A minibinder on the strands of an Hsp20 protein

An arginine stood out among the target's strands, offering a charged partner beside a largely hydrophobic patch. The target was an Hsp20 family protein from a Candidatus Lokiarchaeota archaeon, and the binder had 73 residues. All structures and outcomes here were computed, and none was tested by experiment.

Target sequence: MTESIKSEEKPSVEKVEENKPRKRVFTPEFCSYTNEEGNGYLMEIELPGVDKDDILLKMNDENIFITGETDVIRYIGSYALCCPIEPKEARAIYKNGLLKIQAPFKEIELNTIDINVE

Starting binder: NNYPPYGYGYFTQKVLDILSDAIDYLEGVESDDFEEVYREFMARYPDVDLSDEEREQIRFFARYYFYFLKENN

In silico complex, binder last:
Amino acid sequence: MTESIKSEEKPSVEKVEENKPRKRVFTPEFCSYTNEEGNGYLMEIELPGVDKDDILLKMNDENIFITGETDVIRYIGSYALCCPIEPKEARAIYKNGLLKIQAPFKEIELNTIDINVE
Amino acid sequence: NNYPPYGYGYFTQKVLDILSDAIDYLEGVESDDFEEVYREFMARYPDVDLSDEEREQIRFFARYYFYFLKENN
Repeated sequence: MTESIKSEEKPSVEKVEENKPRKRVFTPEFCSYTNEEGNGYLMEIELPGVDKDDILLKMNDENIFITGETDVIRYIGSYALCCPIEPKEARAIYKNGLLKIQAPFKEIELNTIDINVE
Repeated sequence: NNYPPYGYGYFTQKVLDILSDAIDYLEGVESDDFEEVYREFMARYPDVDLSDEEREQIRFFARYYFYFLKENN
């Protein structure tokens, strides 16, 4: 018979609630790239040690807001984008402390008129 | 060569600490009136010397976070 090791071991480190350290706050590292197709961003945000469920990611046409935290660190980032994006088409994947975001540029309407040159 | 609009990601440590406080404060607030909530929050920092840019950073972040909480609850 093979048995699984049932871990009774939990984080047994007793935290002193009155003396719990305030979290240190940092801005995460942020990198952005134009994608290979030239029609959007690929963005990367480093959030080492943050669980996926503790990430808050909010975007509009021109901005990214990010928070994440561990037991001892809080990350806060606010980033402006040079080229407007379509946030409803954005996708984000988090793996191994790295948040990757793909977001297409907002479409441009080609409503042109002739301009008279005097 | 253009700079991005307001709200891009350089924060002084002073601002970061206030933003972290704002997250905790806003999560505990039931009011739907952002201007009232924000004014009460900022009243906690009467002696902190904040530049116009720093004030705009804090307000911009707090506003987006406030409405994010309302949309997801």

That arginine, the target's Arg74, met Ser20, Ile23 and Asp24 of binder helix 1, which also covered the target's Val25, Phe26 and Ile76. Helix 3 laid aromatic rings against the target's Leu56, Lys58 and Phe65, while the binder's N-terminal loop ran alongside the target's Ser78 and Ala80. Each step mutated the running best, initially the starting binder.

In step 1, Q13Y, S20V and Y64Q were predicted to yield a far looser binder. Gln13 had hydrogen-bonded to the backbone of the target's Val25, Ser20 to its Arg74, and Tyr64 had packed against its Lys58 and Phe65. No reliable pose emerged. Valine lacks serine's hydroxyl, but any of these changes could have contributed.

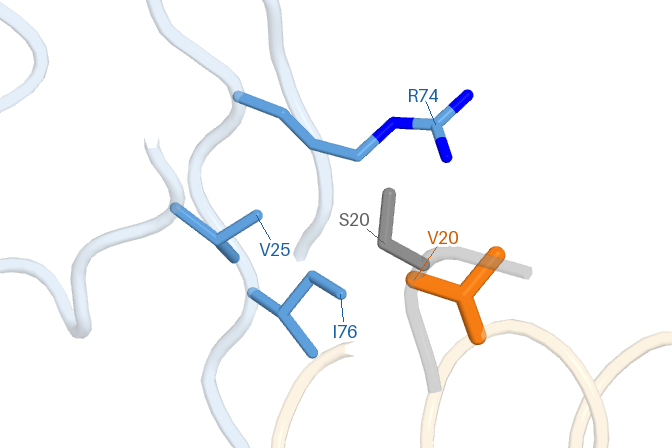
S20V beside target Val25, Arg74 and Ile76, with the old side chain gray, the new one orange and target residues blue. Dashes in these pictures mark polar contacts in a single prediction; a bond that most other predictions lack is treated as absent in the text.

Under the F11L and Y64M variant of step 2, the computed interaction was essentially unaffected. Leu11 gave up phenylalanine's packing on the target's Ser78 and only brushed its Thr27, while Met64 found no stable partner. Neither ring therefore seemed indispensable, although the variant was not kept.

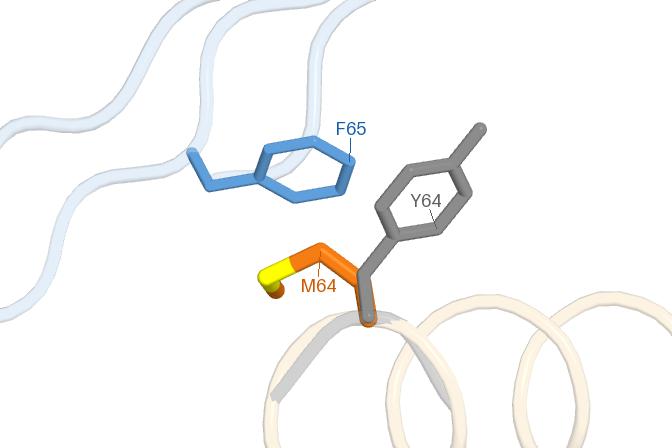
Y64M near target Phe65, with the old binder overlaid on the new pose.

Grafting P5M, L16V and Y64Q onto the running best in step 3 greatly loosened its predicted grip. Pro5 had no lasting contact, but Leu16 had rested on the target's Val25 and Phe26. Shorter, helix-disfavoring valine may have filled that space poorly, though Tyr64 was also lost and the complex could not be modelled with confidence.

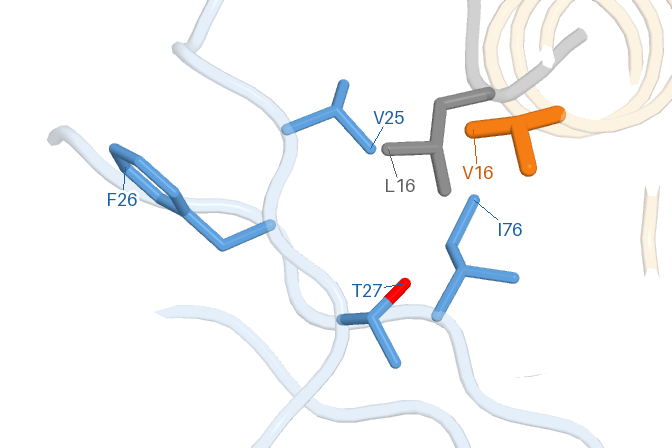
L16V with target Val25, Phe26, Thr27 and Ile76.

With L16I, I23T and D24N in step 4, predicted affinity sank far below the running best. Ile23 had packed on the target's Arg74 and Ile76, and Asp24 had formed a salt bridge with that arginine. The mutations removed hydrophobic surface and charge there while reshaping position 16, and no dependable pose remained to separate their effects.

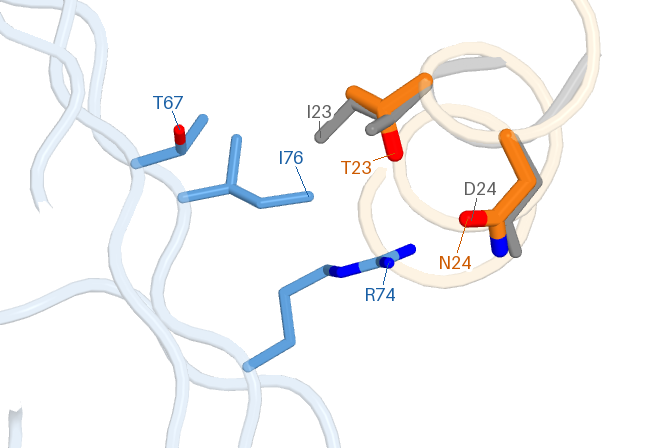
I23T and D24N overlaid on the earlier pose, with target Thr67, Arg74 and Ile76.

The step 5 variant, N1H, G9S and F11Y, was modelled as about equally effective and was not retained. Ser9, like glycine, hydrogen-bonded to the backbone of the target's Ser78. Tyr11 only grazed that serine, binder Tyr8 gained packing on the target's Thr27, and position 1 stayed clear. The loop apparently tolerated modest rearrangement.

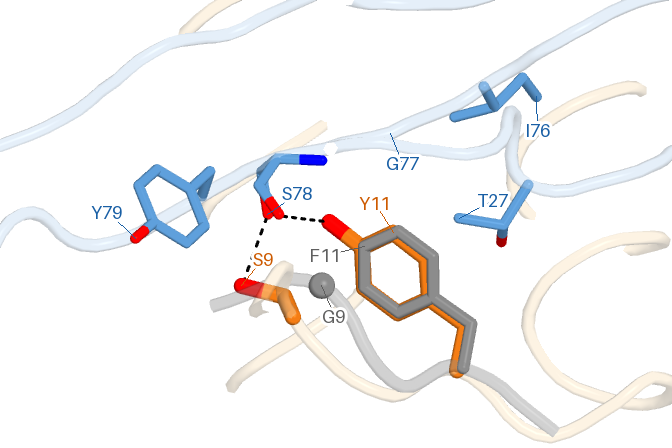
G9S and F11Y beside target Thr27, Ile76, Gly77, Ser78 and Tyr79.

In step 6, P5W, S20G and D24N sharply weakened predicted binding. Ser20 and Asp24 had both held the target's Arg74, and their replacements lacked the hydroxyl and the charge. Glycine may also have destabilized helix 1. With no credible pose, the effect of a bulky tryptophan in the loop remained unknown.

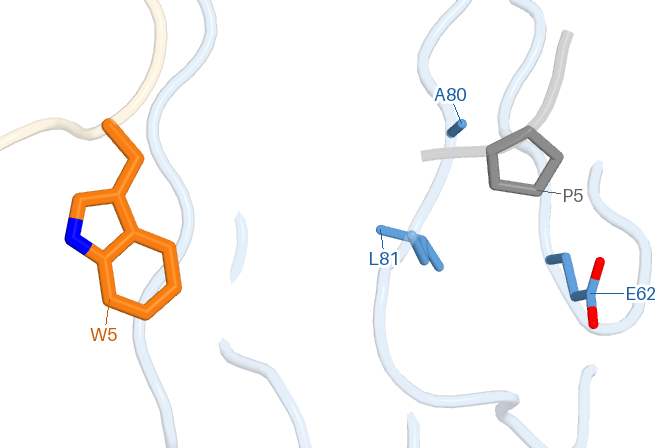
P5W overlaid on the earlier pose, with target Glu62, Ala80 and Leu81.

Applied in step 7, G7L, Q13E and L19V yielded a looser binder in the model. Leu7 remained peripheral, and Val19 still packed on the target's Ile76, now joined by binder Phe11 and Leu16. Glu13, however, lost the hydrogen bond to the backbone of the target's Val25. Glutamate cannot donate to a carbonyl as glutamine can, which plausibly contributed.

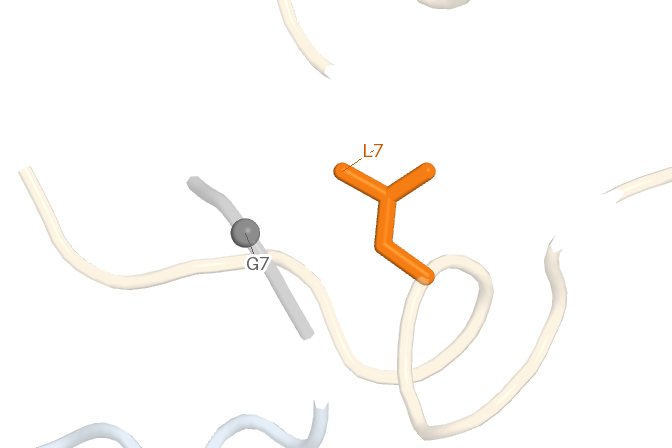
G7L with the old binder overlaid on the new pose and no target residue near enough to draw.

Under F11T, L16V and D17K in step 8, the predicted interaction was strongly disfavored. Smaller side chains replaced those resting on the target's Ser78, Val25 and Phe26, and a charge was reversed at the edge of its Val25. The pose again became uncertain. Every variant replacing Leu16 with a beta-branched residue had fared badly, though always alongside other mutations.

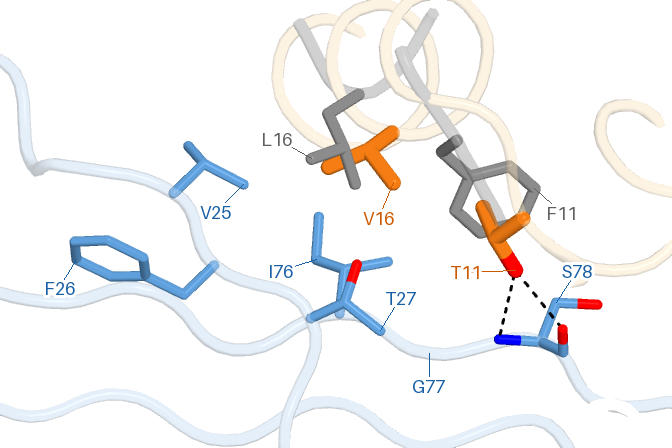
L16V and F11T with target Val25, Phe26, Thr27, Ile76, Gly77 and Ser78.

Grafting on Y8H, F11Y and I23T in step 9 loosened the modelled grip. His8 gained packing on the target's Tyr79, while Tyr11 made only glancing contacts. Thr23 hydrogen-bonded to the target's Arg74 but lost isoleucine's packing on it and on Ile76, suggesting that a polar bond was a poor exchange for hydrophobic cover.

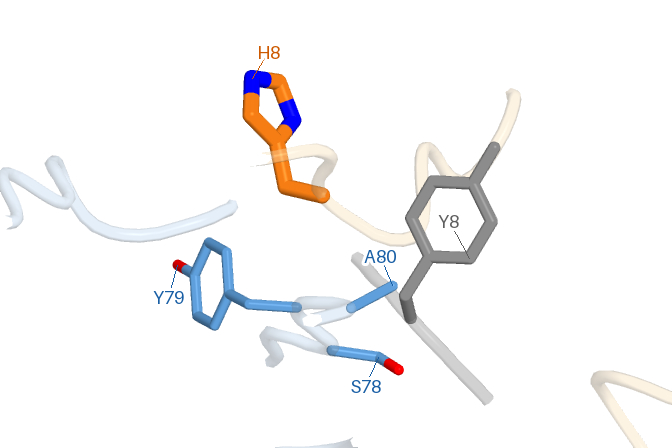
Y8H near target Ser78, Tyr79 and Ala80, with the old binder overlaid on the new pose.

With F11Y, D17Y and A62S in step 10, predicted affinity rose, and this variant became the running best. Tyr11 preserved packing on the target's Ser78, position 17 shifted its light contact from the target's Val25 to Arg22, and Ser62 had no steady partner. These small differences did not explain the gain.

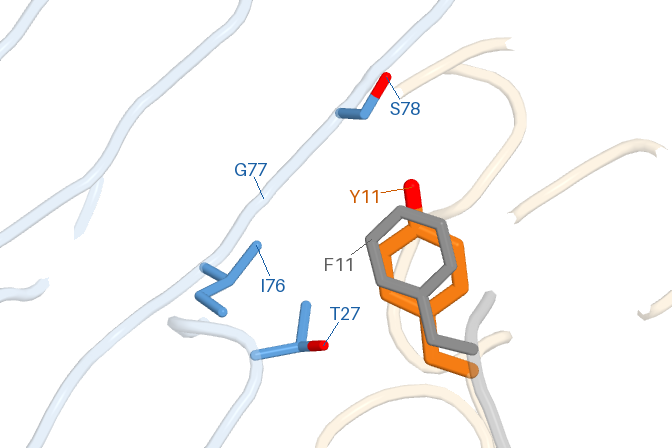
F11Y beside target Thr27, Ile76, Gly77 and Ser78.

As a variant of this new running best, A43E with Y64A in step 11 was a weaker predicted binder. Position 43, in helix 2, made no stable contact. Tyr64 had by now been hydrogen-bonding to the target's Asn60 and packing on its Phe65, whereas alanine scarcely reached its Lys58. Methionine had been tolerated earlier, so lost bulk was a likelier cause than lost aromaticity.

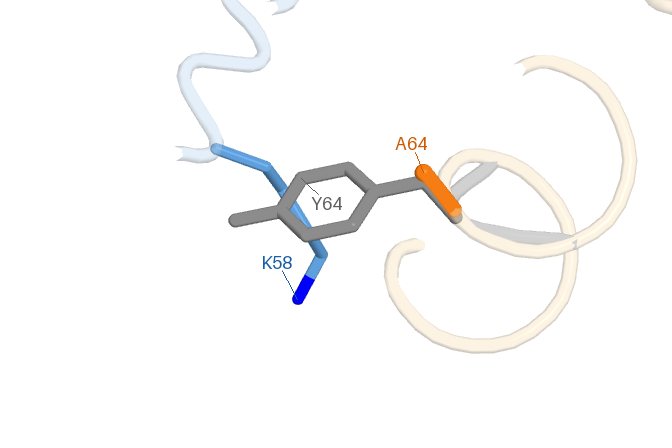
Y64A near target Lys58, with the old binder overlaid on the new pose.

In step 12, I23E, F61Y and Y64P severely weakened predicted binding. Ile23 and Phe61 had both covered the target's Ile76, with Phe61 also meeting its Phe65. The variant brought a charge and a hydroxyl to this nonpolar patch and put proline inside helix 3. Any of these could explain the absence of a trustworthy pose.

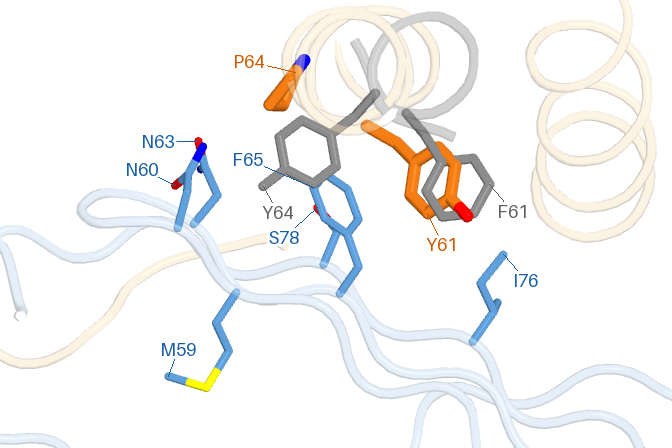
F61Y and Y64P with target Met59, Asn60, Asn63, Phe65, Ile76 and Ser78.

Y64M and Y65A, applied in step 13, yielded a tighter predicted binder and were carried forward. The pose shifted: Met64 packed on the target's Asn63, and Ala65 met its Phe65, whereas Tyr65 had lain on its Leu56. Binder Leu16, Ile23 and Phe61 gained packing on the target's Ile76, Phe65 and Gly77, respectively, while binder Phe60 lost contacts. Removing bulk may have let the helices settle differently, although neither mutation was tested alone.

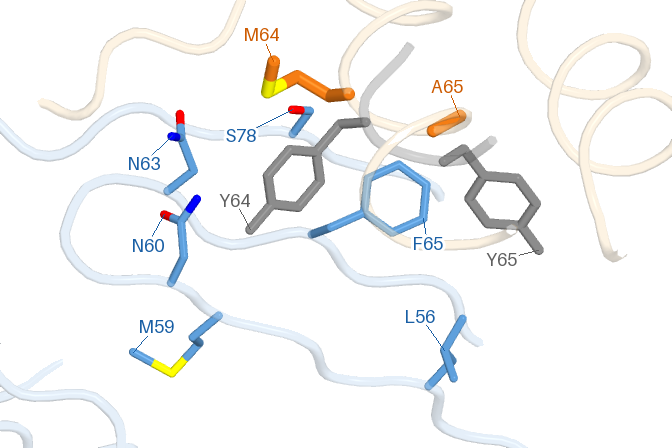
Y64M and Y65A with target Leu56, Met59, Asn60, Asn63, Phe65 and Ser78.

Under L19M and V29A in step 14, the computed interaction was little affected, and the running best stood. Methionine packed on the target's Ile76 as leucine had, consistent with their similar size and hydrophobicity. Loop position 29 stayed off the interface, and binder Tyr8 gained contact with the target's Phe30.

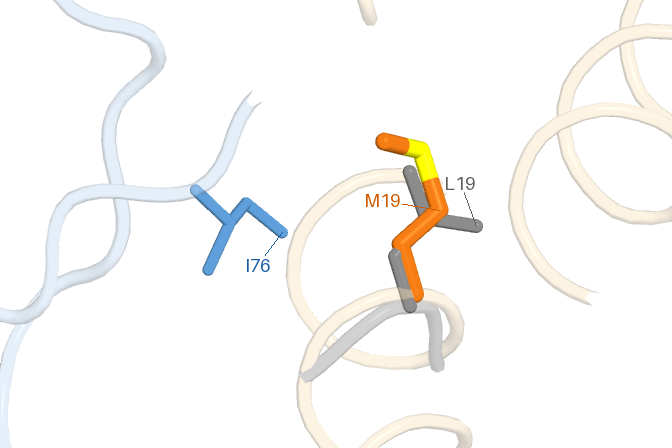
L19M beside target Ile76.

Grafting K14E, L26I and F60Y onto the running best in step 15 improved its predicted grip, and all were kept. Positions 14 and 26 had no steady target contact, and position 60 merely exchanged a light touch on the target's Ser78 for others on its Asn63 and Ala80. Binder Tyr67 gained a hydrogen bond to the target's Asn60, so the benefit may have been indirect.

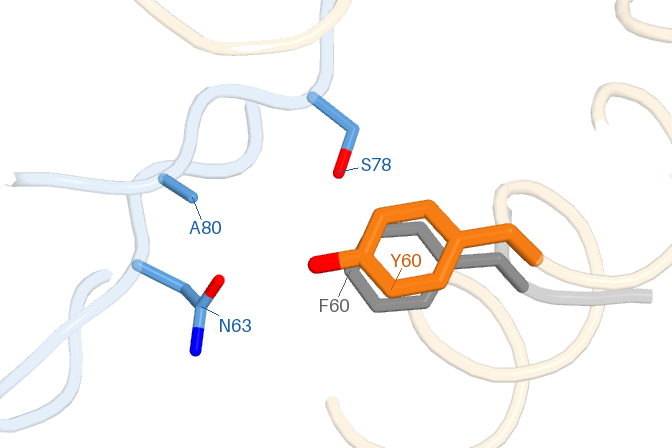
F60Y near target Asn63, Ser78 and Ala80.

With N1Q and F68Y in step 16, predicted affinity fell below the running best. Phe68 had nestled among the target's Lys58, Met59, Asn60, Asn63 and Phe65. Tyrosine added hydrogen bonds to those asparagines but lost the backbone bond to Lys58. Binder Pro5 and Leu69 also lost packing, and Gln1 left the target's Tyr33. Accommodating the hydroxyl may have cost more than it returned.

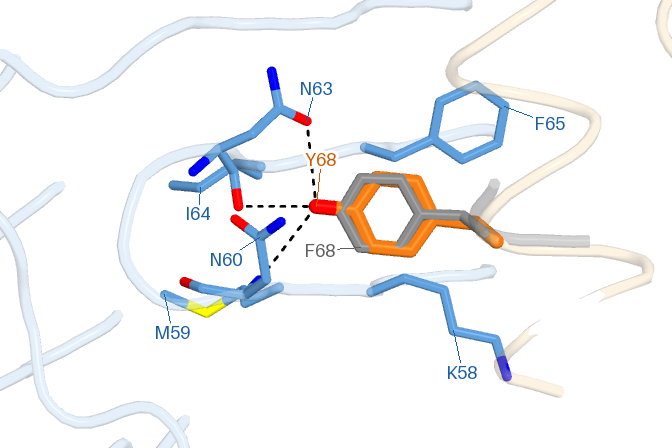
F68Y among target Lys58, Met59, Asn60, Asn63, Ile64 and Phe65.

The step 17 variant, T12R, D24T and M64F, was a much weaker binder in the prediction. Arg12 found no partner, and Phe64 packed on the target's Asn63 as methionine had. Thr24 reduced the salt bridge with the target's Arg74 to a hydrogen bond. The missing charge was a plausible cause, though binder Phe61 also lost contact with the target's Gly77.

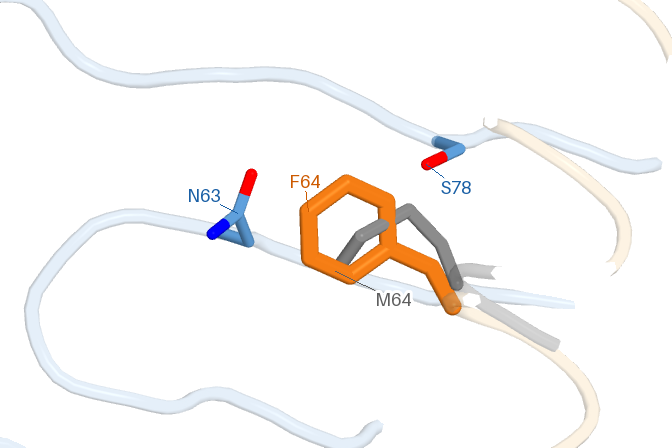
M64F beside target Asn63 and Ser78.

In step 18, Y17D, L19M and M64E left predicted binding about unchanged and were not adopted. The pose shifted, with Asp17 retaining the target's Arg22 but losing Tyr17's packing on its Val25. Met19 still covered the target's Ile76, and Glu64 only skimmed its Asn63 and Ser78. Positions 17 and 64 thus appeared fairly permissive in this design.

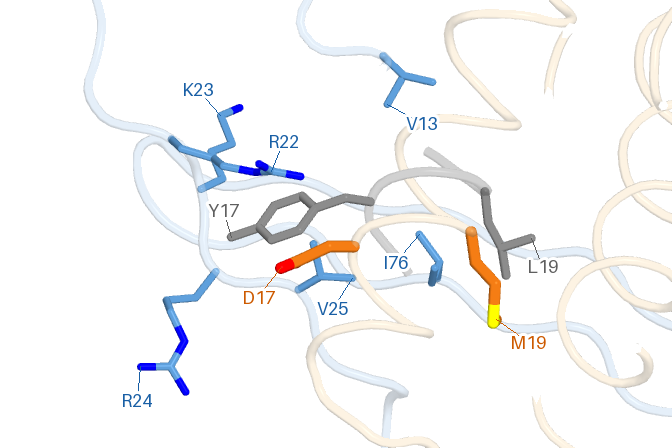
Y17D and L19M with target Val13, Arg22, Lys23, Arg24, Val25 and Ile76.

The best design overall came from step 15 and carried F11Y, K14E, D17Y, L26I, F60Y, A62S, Y64M and Y65A. Its interface was modelled with confidence, and its predicted binding was far better than that of the starting binder.

Final binder: NNYPPYGYGYYTQEVLYILSDAIDYIEGVESDDFEEVYREFMARYPDVDLSDEEREQIRYFSRMAFYFLKENN

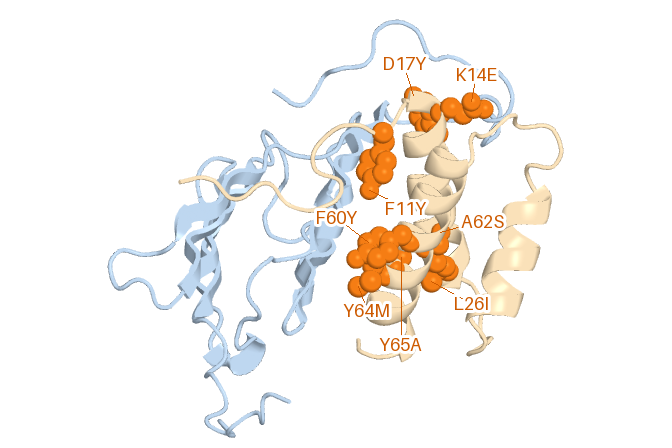
The final complex, with the target pale blue, the binder pale orange and side chains differing from the start as orange spheres.

The predictions favored a hydrophobic center with polar anchors, although grouped mutations left individual contributions uncertain. On helix 1, that meant leucine at 16 over the target's Val25 and Phe26, leucine or methionine at 19 on its Ile76, and isoleucine at 23 against its Phe65, Arg74 and Ile76. Binder Gln13 bonded to the target's backbone, while Ser20 and negatively charged Asp24 held its Arg74. On helix 3, the favored arrangement placed phenylalanines at 61 and 68 against the target's Phe65, paired methionine at 64 with a small alanine at 65, and let Tyr67 bond to the target's Asn60. The changes to avoid, by these predictions, were beta-branching at 16, polar side chains at 23, loss of the charge at 24 or the hydrogen-bonding groups at 13 and 20, added hydroxyls at 61 or 68, and proline within helix 3.